Scientist: The target is an Ltp family lipoprotein from the Terrabacteria group: MANLPTEYKSALNKAYAYSEKMAMSKMGLYNQLTSEYGEKFSPEAAQYAIDNVKADWNSNTLIKARKYQDSMSMSPEAIRDQLTSEYGEKFTQEEADYAIQNLN

The starting antibody Fv, numbered sequentially along each chain, is: VH: QVQLVETGGGLVQPGGSLRLSCEASEIDFDKYGMTWVRQAPGKGLEWVSLIGYNGKTFLSDSLKGRFTVSRDNSKNTMNLEMNSLRAGDTAVYYCARLGYYSENGGTVWGQGTTVTVSS VL: AIQLTQSPSSLSASVGDRVTITCQATHDVGRYLNWYQQKPGKAPKLLIYDAIKLVTGVPSRFSGSGFGTTFTFTISSLQPEDIATYFCHQNYEAPSIFGPGTKVEIK

The two are predicted to dock like this:
Amino acid sequence: MANLPTEYKSALNKAYAYSEKMAMSKMGLYNQLTSEYGEKFSPEAAQYAIDNVKADWNSNTLIKARKYQDSMSMSPEAIRDQLTSEYGEKFTQEEADYAIQNLN
Amino acid sequence: QVQLVETGGGLVQPGGSLRLSCEASEIDFDKYGMTWVRQAPGKGLEWVSLIGYNGKTFLSDSLKGRFTVSRDNSKNTMNLEMNSLRAGDTAVYYCARLGYYSENGGTVWGQGTTVTVSS
Amino acid sequence: AIQLTQSPSSLSASVGDRVTITCQATHDVGRYLNWYQQKPGKAPKLLIYDAIKLVTGVPSRFSGSGFGTTFTFTISSLQPEDIATYFCHQNYEAPSIFGPGTKVEIK
Repeated sequence: MANLPTEYKSALNKAYAYSEKMAMSKMGLYNQLTSEYGEKFSPEAAQYAIDNVKADWNSNTLIKARKYQDSMSMSPEAIRDQLTSEYGEKFTQEEADYAIQNLN
Repeated sequence: QVQLVETGGGLVQPGGSLRLSCEASEIDFDKYGMTWVRQAPGKGLEWVSLIGYNGKTFLSDSLKGRFTVSRDNSKNTMNLEMNSLRAGDTAVYYCARLGYYSENGGTVWGQGTTVTVSS
Repeated sequence: AIQLTQSPSSLSASVGDRVTITCQATHDVGRYLNWYQQKPGKAPKLLIYDAIKLVTGVPSRFSGSGFGTTFTFTISSLQPEDIATYFCHQNYEAPSIFGPGTKVEIK
């Protein structure tokens, strides 16, 4: 952590906030950190942040799956599609498998 | 492309009843929750109800006891039974599938059916 | 329950102007905030989902930003066909309510 550029430290702090508060996927987090309409961090700072944030990606996936089940009354199959879609949460297939297996 | 078509709107007197139907063109209808949204003339969009893929229902608090939502997955339909209608229920009623699903479940709206409650 | 407000309630601008609409939520909705366009006599049309993501085929002059409780919708260069009412919509939890709308007109 010593001698980190300020931007890298800021990106990592935001990564923790987003990951823990909103249960984001690794790639969803990268997009939020770099987006012109999001945090606007450099790709390098965002990559550092997603590589160093200590997040439980499986737990985040399950939290999102439950959110879709509880708030939008989606079937497990529809939830899987939303979790992995490039237009959705961008979780990995393995993370979605974990979430669906543990859903209820 | 999923299409939703509402039917059953019309003119009804206060205290009367109507049954609205929403027919979906997609074979995966049974995997999604469905929503009724209404819009009074010149007003904003008001959420009315959600019915889950499994038939669990959620209804606006102000409409409980008067409206009932149901679905028939074998016919790809969702229905809204409206009873004890009041002037304030005058609106265009939309069925919608609200969500962020890309190719299979993006947000879809019907064109609406008009309910007019007037003496 | 989550409430949404929008400002302004209406606006009038010239072709080519930058238009900005703000949506406020009473509760943190993360990124689950959408923007719809509605023209008279038509169903709402989704323009932006997840606060910032443009629906395929929607012109790039439309954009969104924000996270949590405060969100902004922007038309970078207003066109005549953009006359409509614009609604924010939270899809964080049921009831997935809509904002009250902002009417956009050309001077």

All structures and binding changes here are computed predictions, not measurements.

Briefly, what do heavy-chain Gly33→Met and Tyr53→Asp do to binding?

Colleague: They sharply impair predicted binding, leaving no reliable pose. In the parent sequence, Tyr53 lies against target Met74 and Ser75 and makes a backbone hydrogen bond with Ser73, which Gly33 grazes. Crowding or lost aromatic packing could be responsible.

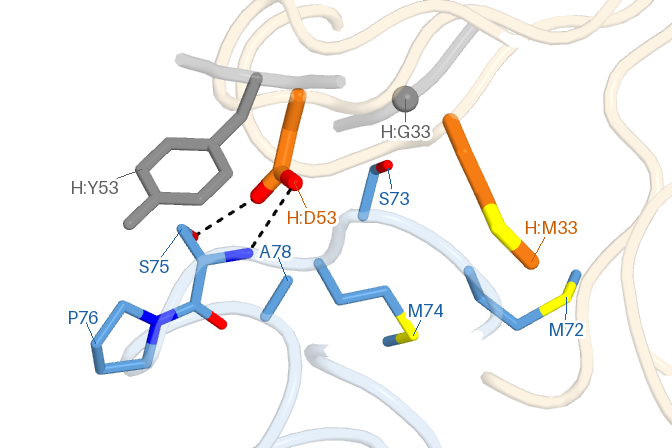
Heavy-chain Gly33→Met and Tyr53→Asp near target Met72 to Pro76, with old side chains gray, new ones orange and target residues blue. The close-ups each come from a single predicted structure, whose polar contacts are dashed; only those that persist from model to model count as bonds in the text.

Scientist: If I drop the candidate with heavy-chain Glu103→Lys and light-chain Arg31→Asp, do I miss a better binder?

Colleague: Yes, it is predicted to bind better and becomes the parent sequence. Position 103 touches target Tyr87 either way. Arg31 paired with target Glu89 but sat near Lys64; Asp31 gives up that salt bridge and only brushes Met22 and Met24. Removing the like-charge repulsion may help, though neither substitution is tested alone.

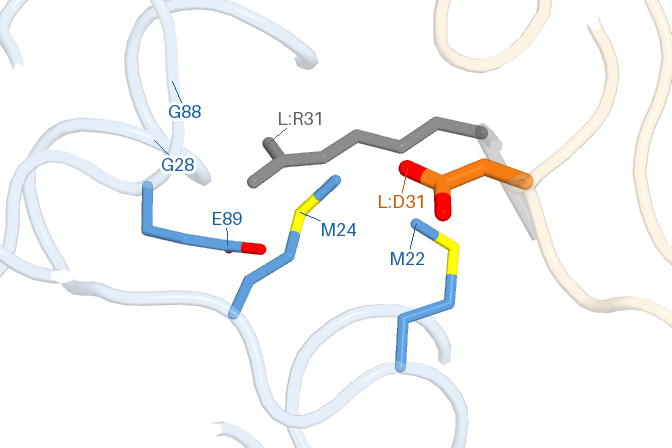
Light-chain Arg31→Asp with target Met22, Met24 and Glu89.

Scientist: Hypothetically, would light-chain Asp28→Met make binding worse or better?

Colleague: Worse, in the prediction. Asp28 just reaches target Lys21, while methionine finds no lasting contact. Losing a weak charge attraction might matter, and heavy-chain Tyr101 also loses its hydrogen bond to target Tyr68.

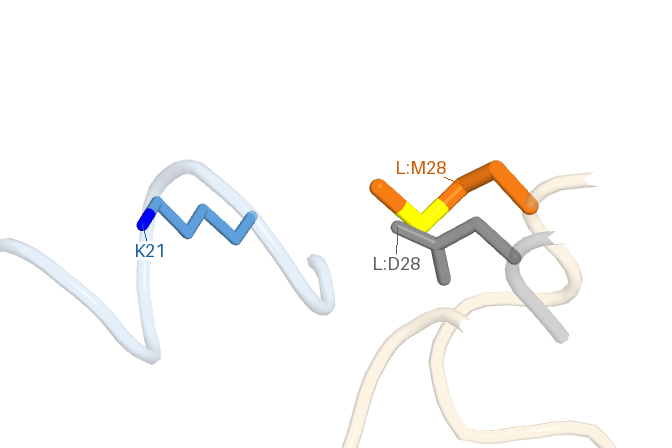
Light-chain Asp28→Met near target Lys21.

Scientist: Could light-chain Tyr32→Pro give a tighter hold?

Colleague: No, the modelled hold is looser. This CDR-L1 tyrosine hydrogen-bonds to target Lys64 and rests against Lys67. Proline keeps neither contact and the pose shifts, probably because it lacks both the reach and the hydroxyl.

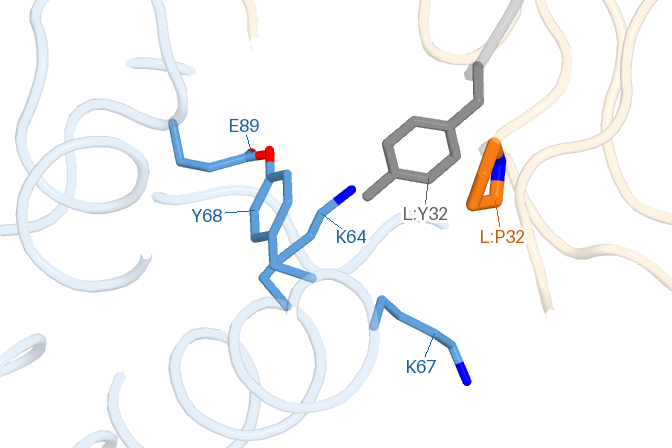
Light-chain Tyr32→Pro with target Lys64, Lys67 and Tyr68.

Scientist: In brief, how does heavy-chain Tyr53→Arg affect binding?

Colleague: Predicted binding falls steeply, with no dependable pose. Tyrosine lays its CDR-H2 ring along the target's Ser73 to Ser75 loop, and a flexible, charged chain seems a poor replacement on this uncharged patch.

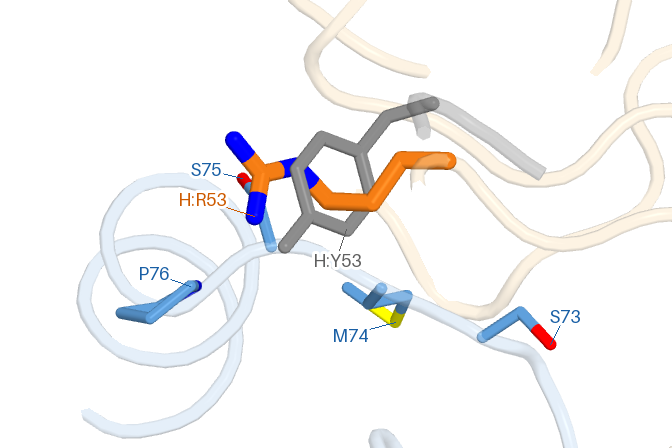
Heavy-chain Tyr53→Arg beside target Ser73 to Pro76.

Scientist: I'm tempted to drop heavy-chain Tyr53→Thr. Would I miss a better binder?

Colleague: No, drop it; predicted binding declines drastically, and the complex is again uncertain. Threonine keeps a hydroxyl but is probably too short to cover target Met74 and Ser75.

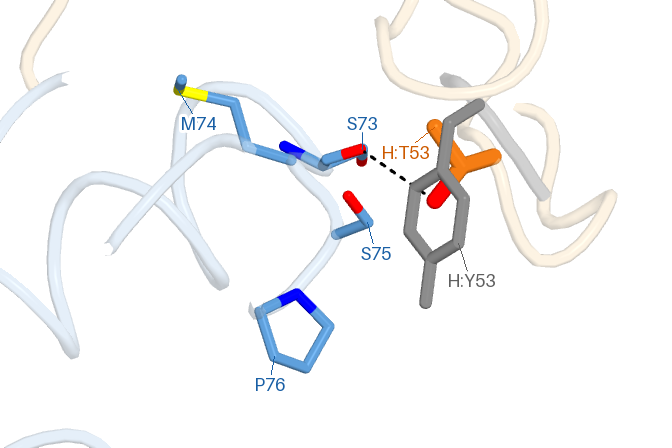
Heavy-chain Tyr53→Thr beside target Ser73 to Pro76.

Scientist: Would heavy-chain Tyr53→Met with Tyr101→Ala be worse or better?

Colleague: Much worse, as modelled, with no trustworthy pose. Besides the ring at 53, this removes the CDR-H3 ring that hydrogen-bonds to target Tyr68 and touches Gln82 and Tyr87 to Glu89. The earlier single substitutions suggest that losing Tyr53 could be enough.

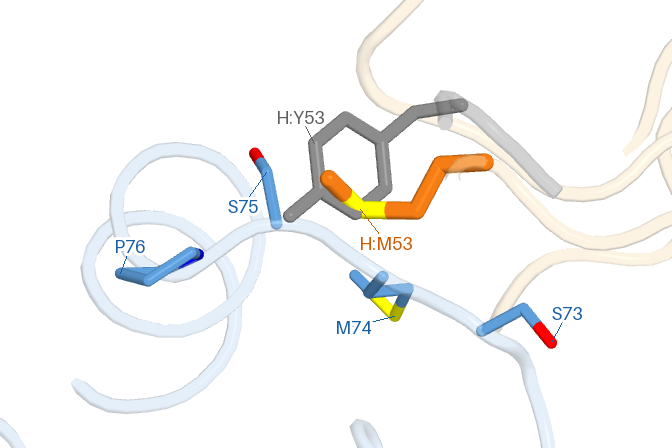
Heavy-chain Tyr53→Met beside target Ser73 to Pro76.

Scientist: Could heavy-chain Gly52→His with Tyr101→Ile tighten the hold?

Colleague: No, the predicted hold is far looser. Ile101 retains only the backbone hydrogen bond to target Gln82. His52 presses on target Ser73, which glycine only skimmed; the pose shifts and heavy-chain Tyr53 loses its bond to that serine. Crowding is plausible, but the two effects cannot be separated.

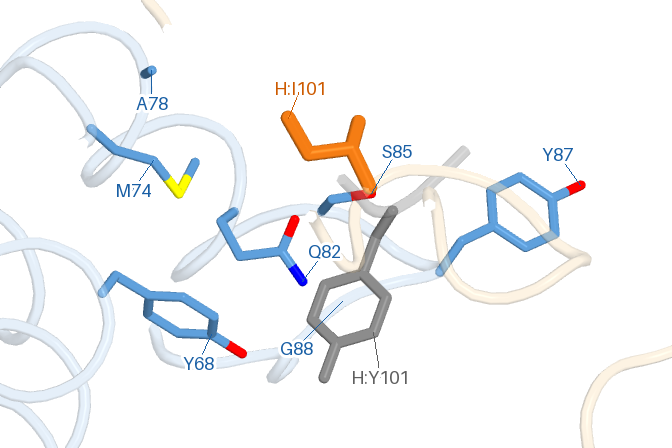
Heavy-chain Tyr101→Ile with target Tyr68, Gln82 and Tyr87.

Scientist: Briefly, heavy-chain Tyr101→Pro and binding?

Colleague: It improves predicted binding and is carried forward. Proline also keeps only the backbone bond to target Gln82, so the tyrosine ring is dispensable. The pose shifts, bringing heavy-chain Tyr32 against target Met74 and Ala78. A smaller residue may let the antibody settle differently, though the contacts do not establish the cause.

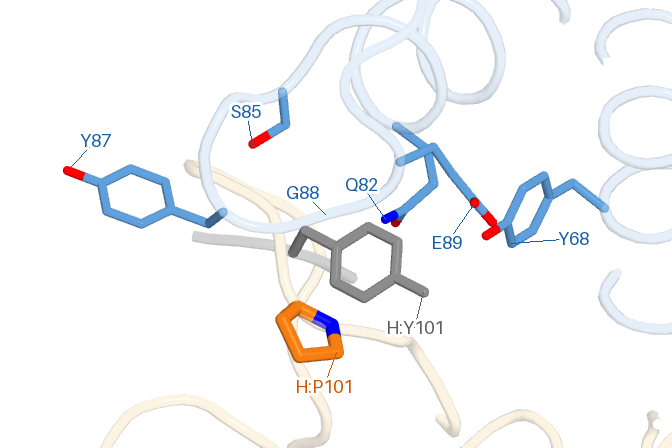
Heavy-chain Tyr101→Pro with target Tyr68, Gln82 and Tyr87.

Scientist: Would dropping heavy-chain Leu98→Ser mean missing a better binder?

Colleague: Yes, keep it; predicted binding improves, giving a new parent sequence. Leucine hardly reaches target Met72, whereas serine nestles against it and hydrogen-bonds to its backbone. Heavy-chain Tyr100 also gains a backbone bond to target Gln82. A small polar group appears to suit this spot.

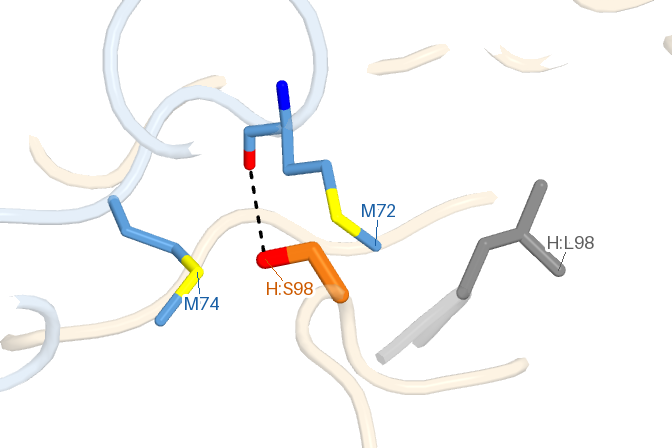
Heavy-chain Leu98→Ser with target Met72 and Met74.

Scientist: Hypothetically, is heavy-chain Asn104→Asp worse or better?

Colleague: Neither, by the prediction, so the parent sequence stays. Asparagine only grazes target Tyr87 and aspartate has no stable partner. Some neighbouring CDR-H3 contacts are lost and another forms, with little net effect.

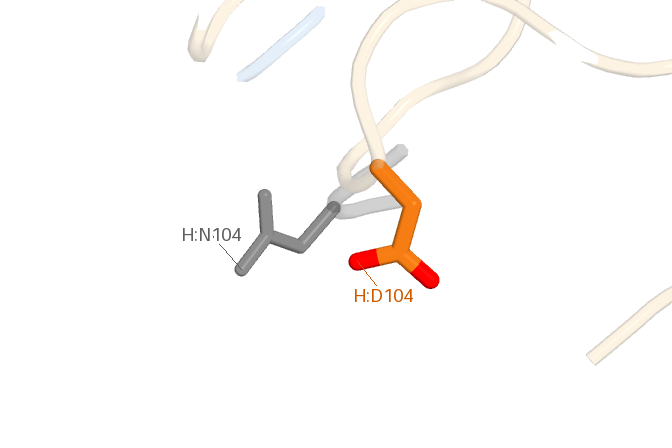
Heavy-chain Asn104→Asp, with the old binder laid onto the new pose and no target residue close enough to draw.

Scientist: Could light-chain Asp50→Val give a tighter hold?

Colleague: No, a much looser one is predicted. This CDR-L2 aspartate forms salt bridges with target Lys64 and Lys67, while valine merely brushes Lys64. Those charge pairs apparently far outweigh any repulsion from nearby target Glu89.

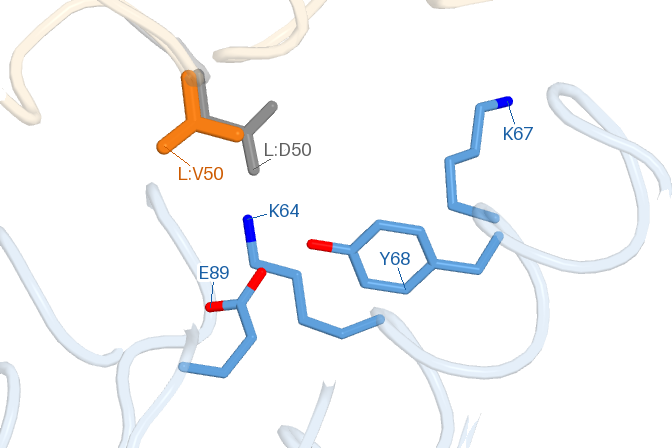
Light-chain Asp50→Val with target Lys64, Lys67 and Glu89.

Scientist: In short, what about heavy-chain Asn54→Asp together with Asn104→Asp?

Colleague: Predicted binding is about the same, and neither is kept. Position 54 has no persistent target contact with either side chain, and 104 again loses its faint touch on target Tyr87. The added charges seem to have nothing to pair with.

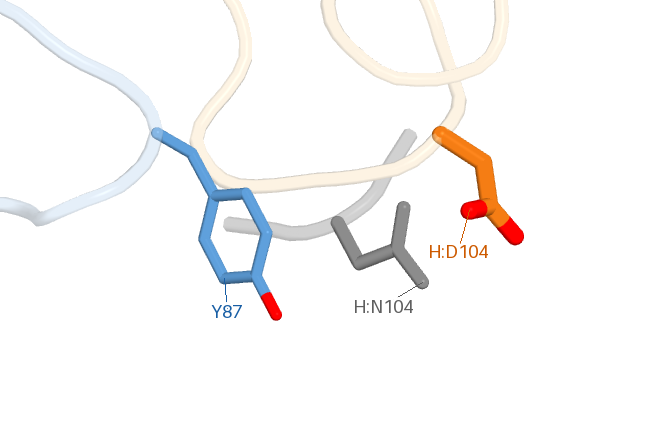
Heavy-chain Asn104→Asp near target Tyr87.

Scientist: I'm tempted to drop heavy-chain Gly52→Pro. Would I miss a better binder?

Colleague: No, predicted binding declines. Proline, like histidine earlier, adds contact with target Ser73, and heavy-chain Tyr100 loses its hydrogen bond to target Lys67. Glycine's small size or backbone freedom probably suits this turn.

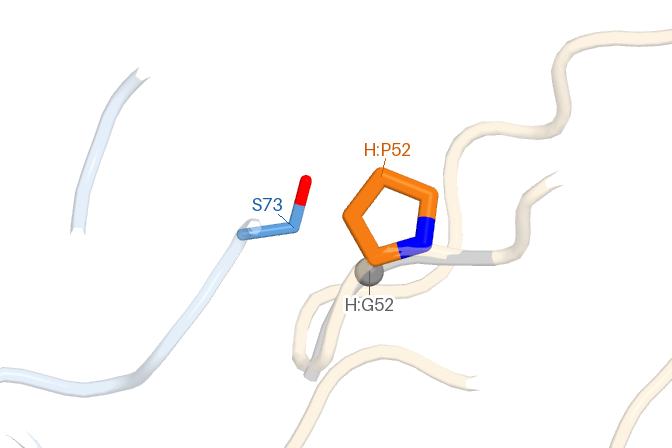
Heavy-chain Gly52→Pro beside target Ser73.

Scientist: Would heavy-chain Pro101→Gln make binding worse or better?

Colleague: Neither, in the model, so proline stays. Glutamine preserves the backbone bond to target Gln82 and adds packing there, while light-chain Asp50 loses its salt bridge to target Lys67. Proline's rigidity therefore does not appear essential.

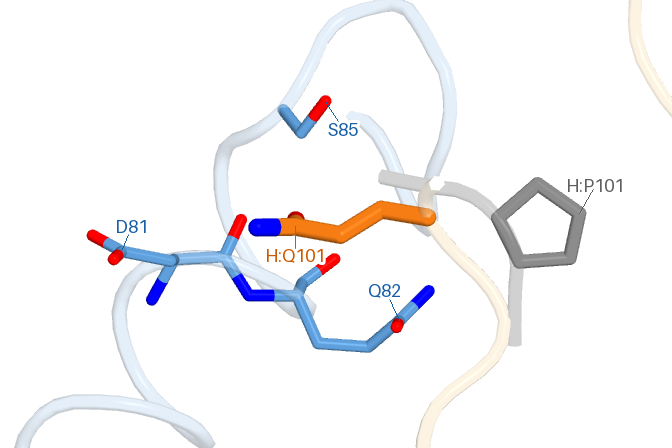
Heavy-chain Pro101→Gln with target Asp81, Gln82 and Ser85.

Scientist: Could light-chain Thr56→Val tighten the hold?

Colleague: No, the predicted hold stays similar, and threonine is retained. These similarly shaped side chains both rest against target Tyr87, suggesting the hydroxyl contributes little.

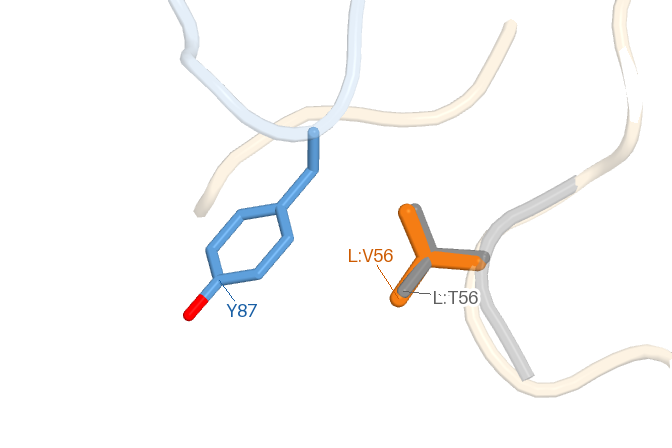
Light-chain Thr56→Val against target Tyr87.

Scientist: Briefly, heavy-chain Gly33→Asn with Leu50→Val, and binding?

Colleague: They severely impair predicted binding, and no convincing pose emerges. Gly33 in the parent sequence makes a backbone hydrogen bond with target Ser73, while Leu50 only skims Ser71 and Ser73. A side chain at 33 may obstruct that close approach, though it is never changed alone.

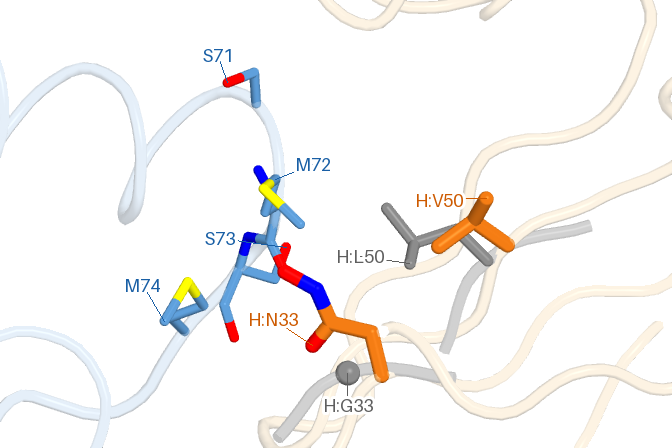
Heavy-chain Gly33→Asn and Leu50→Val near target Ser71 to Met74.

Scientist: Which design is best overall, and what does this target want?

Colleague: The best carries heavy-chain Leu98→Ser, Tyr101→Pro and Glu103→Lys with light-chain Arg31→Asp. It is predicted to bind far better than the start, with a confidently modelled interface: VH: QVQLVETGGGLVQPGGSLRLSCEASEIDFDKYGMTWVRQAPGKGLEWVSLIGYNGKTFLSDSLKGRFTVSRDNSKNTMNLEMNSLRAGDTAVYYCARSGYPSKNGGTVWGQGTTVTVSS VL: AIQLTQSPSSLSASVGDRVTITCQATHDVGDYLNWYQQKPGKAPKLLIYDAIKLVTGVPSRFSGSGFGTTFTFTISSLQPEDIATYFCHQNYEAPSIFGPGTKVEIK

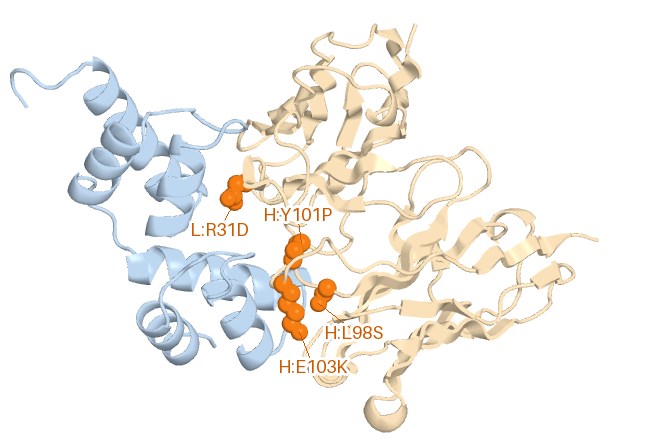
The final complex, with the target pale blue, the binder pale orange and side chains that differ from the start as orange spheres.

At the target's Met72 to Ser75 stretch, the predictions favor close backbone pairing, with tyrosine at heavy-chain 53, small polar serine at 98, and glycine at 52 and probably 33. Target Gln82 is held largely through the CDR-H3 backbone, with proline or glutamine serving equally at heavy-chain 101.

Around target Lys64 and Lys67, they favor acidic and aromatic partners: light-chain Asp50, Tyr32 and probably Asp31, which pairs with Lys64 in the final model. Light-chain Asp28 is also worth keeping, while the conservative changes at heavy-chain 54 and 104 and light-chain 56 make little difference. Above all, the predictions argue against replacing heavy-chain Tyr53, crowding target Ser73 or removing the negative charge at light-chain 50.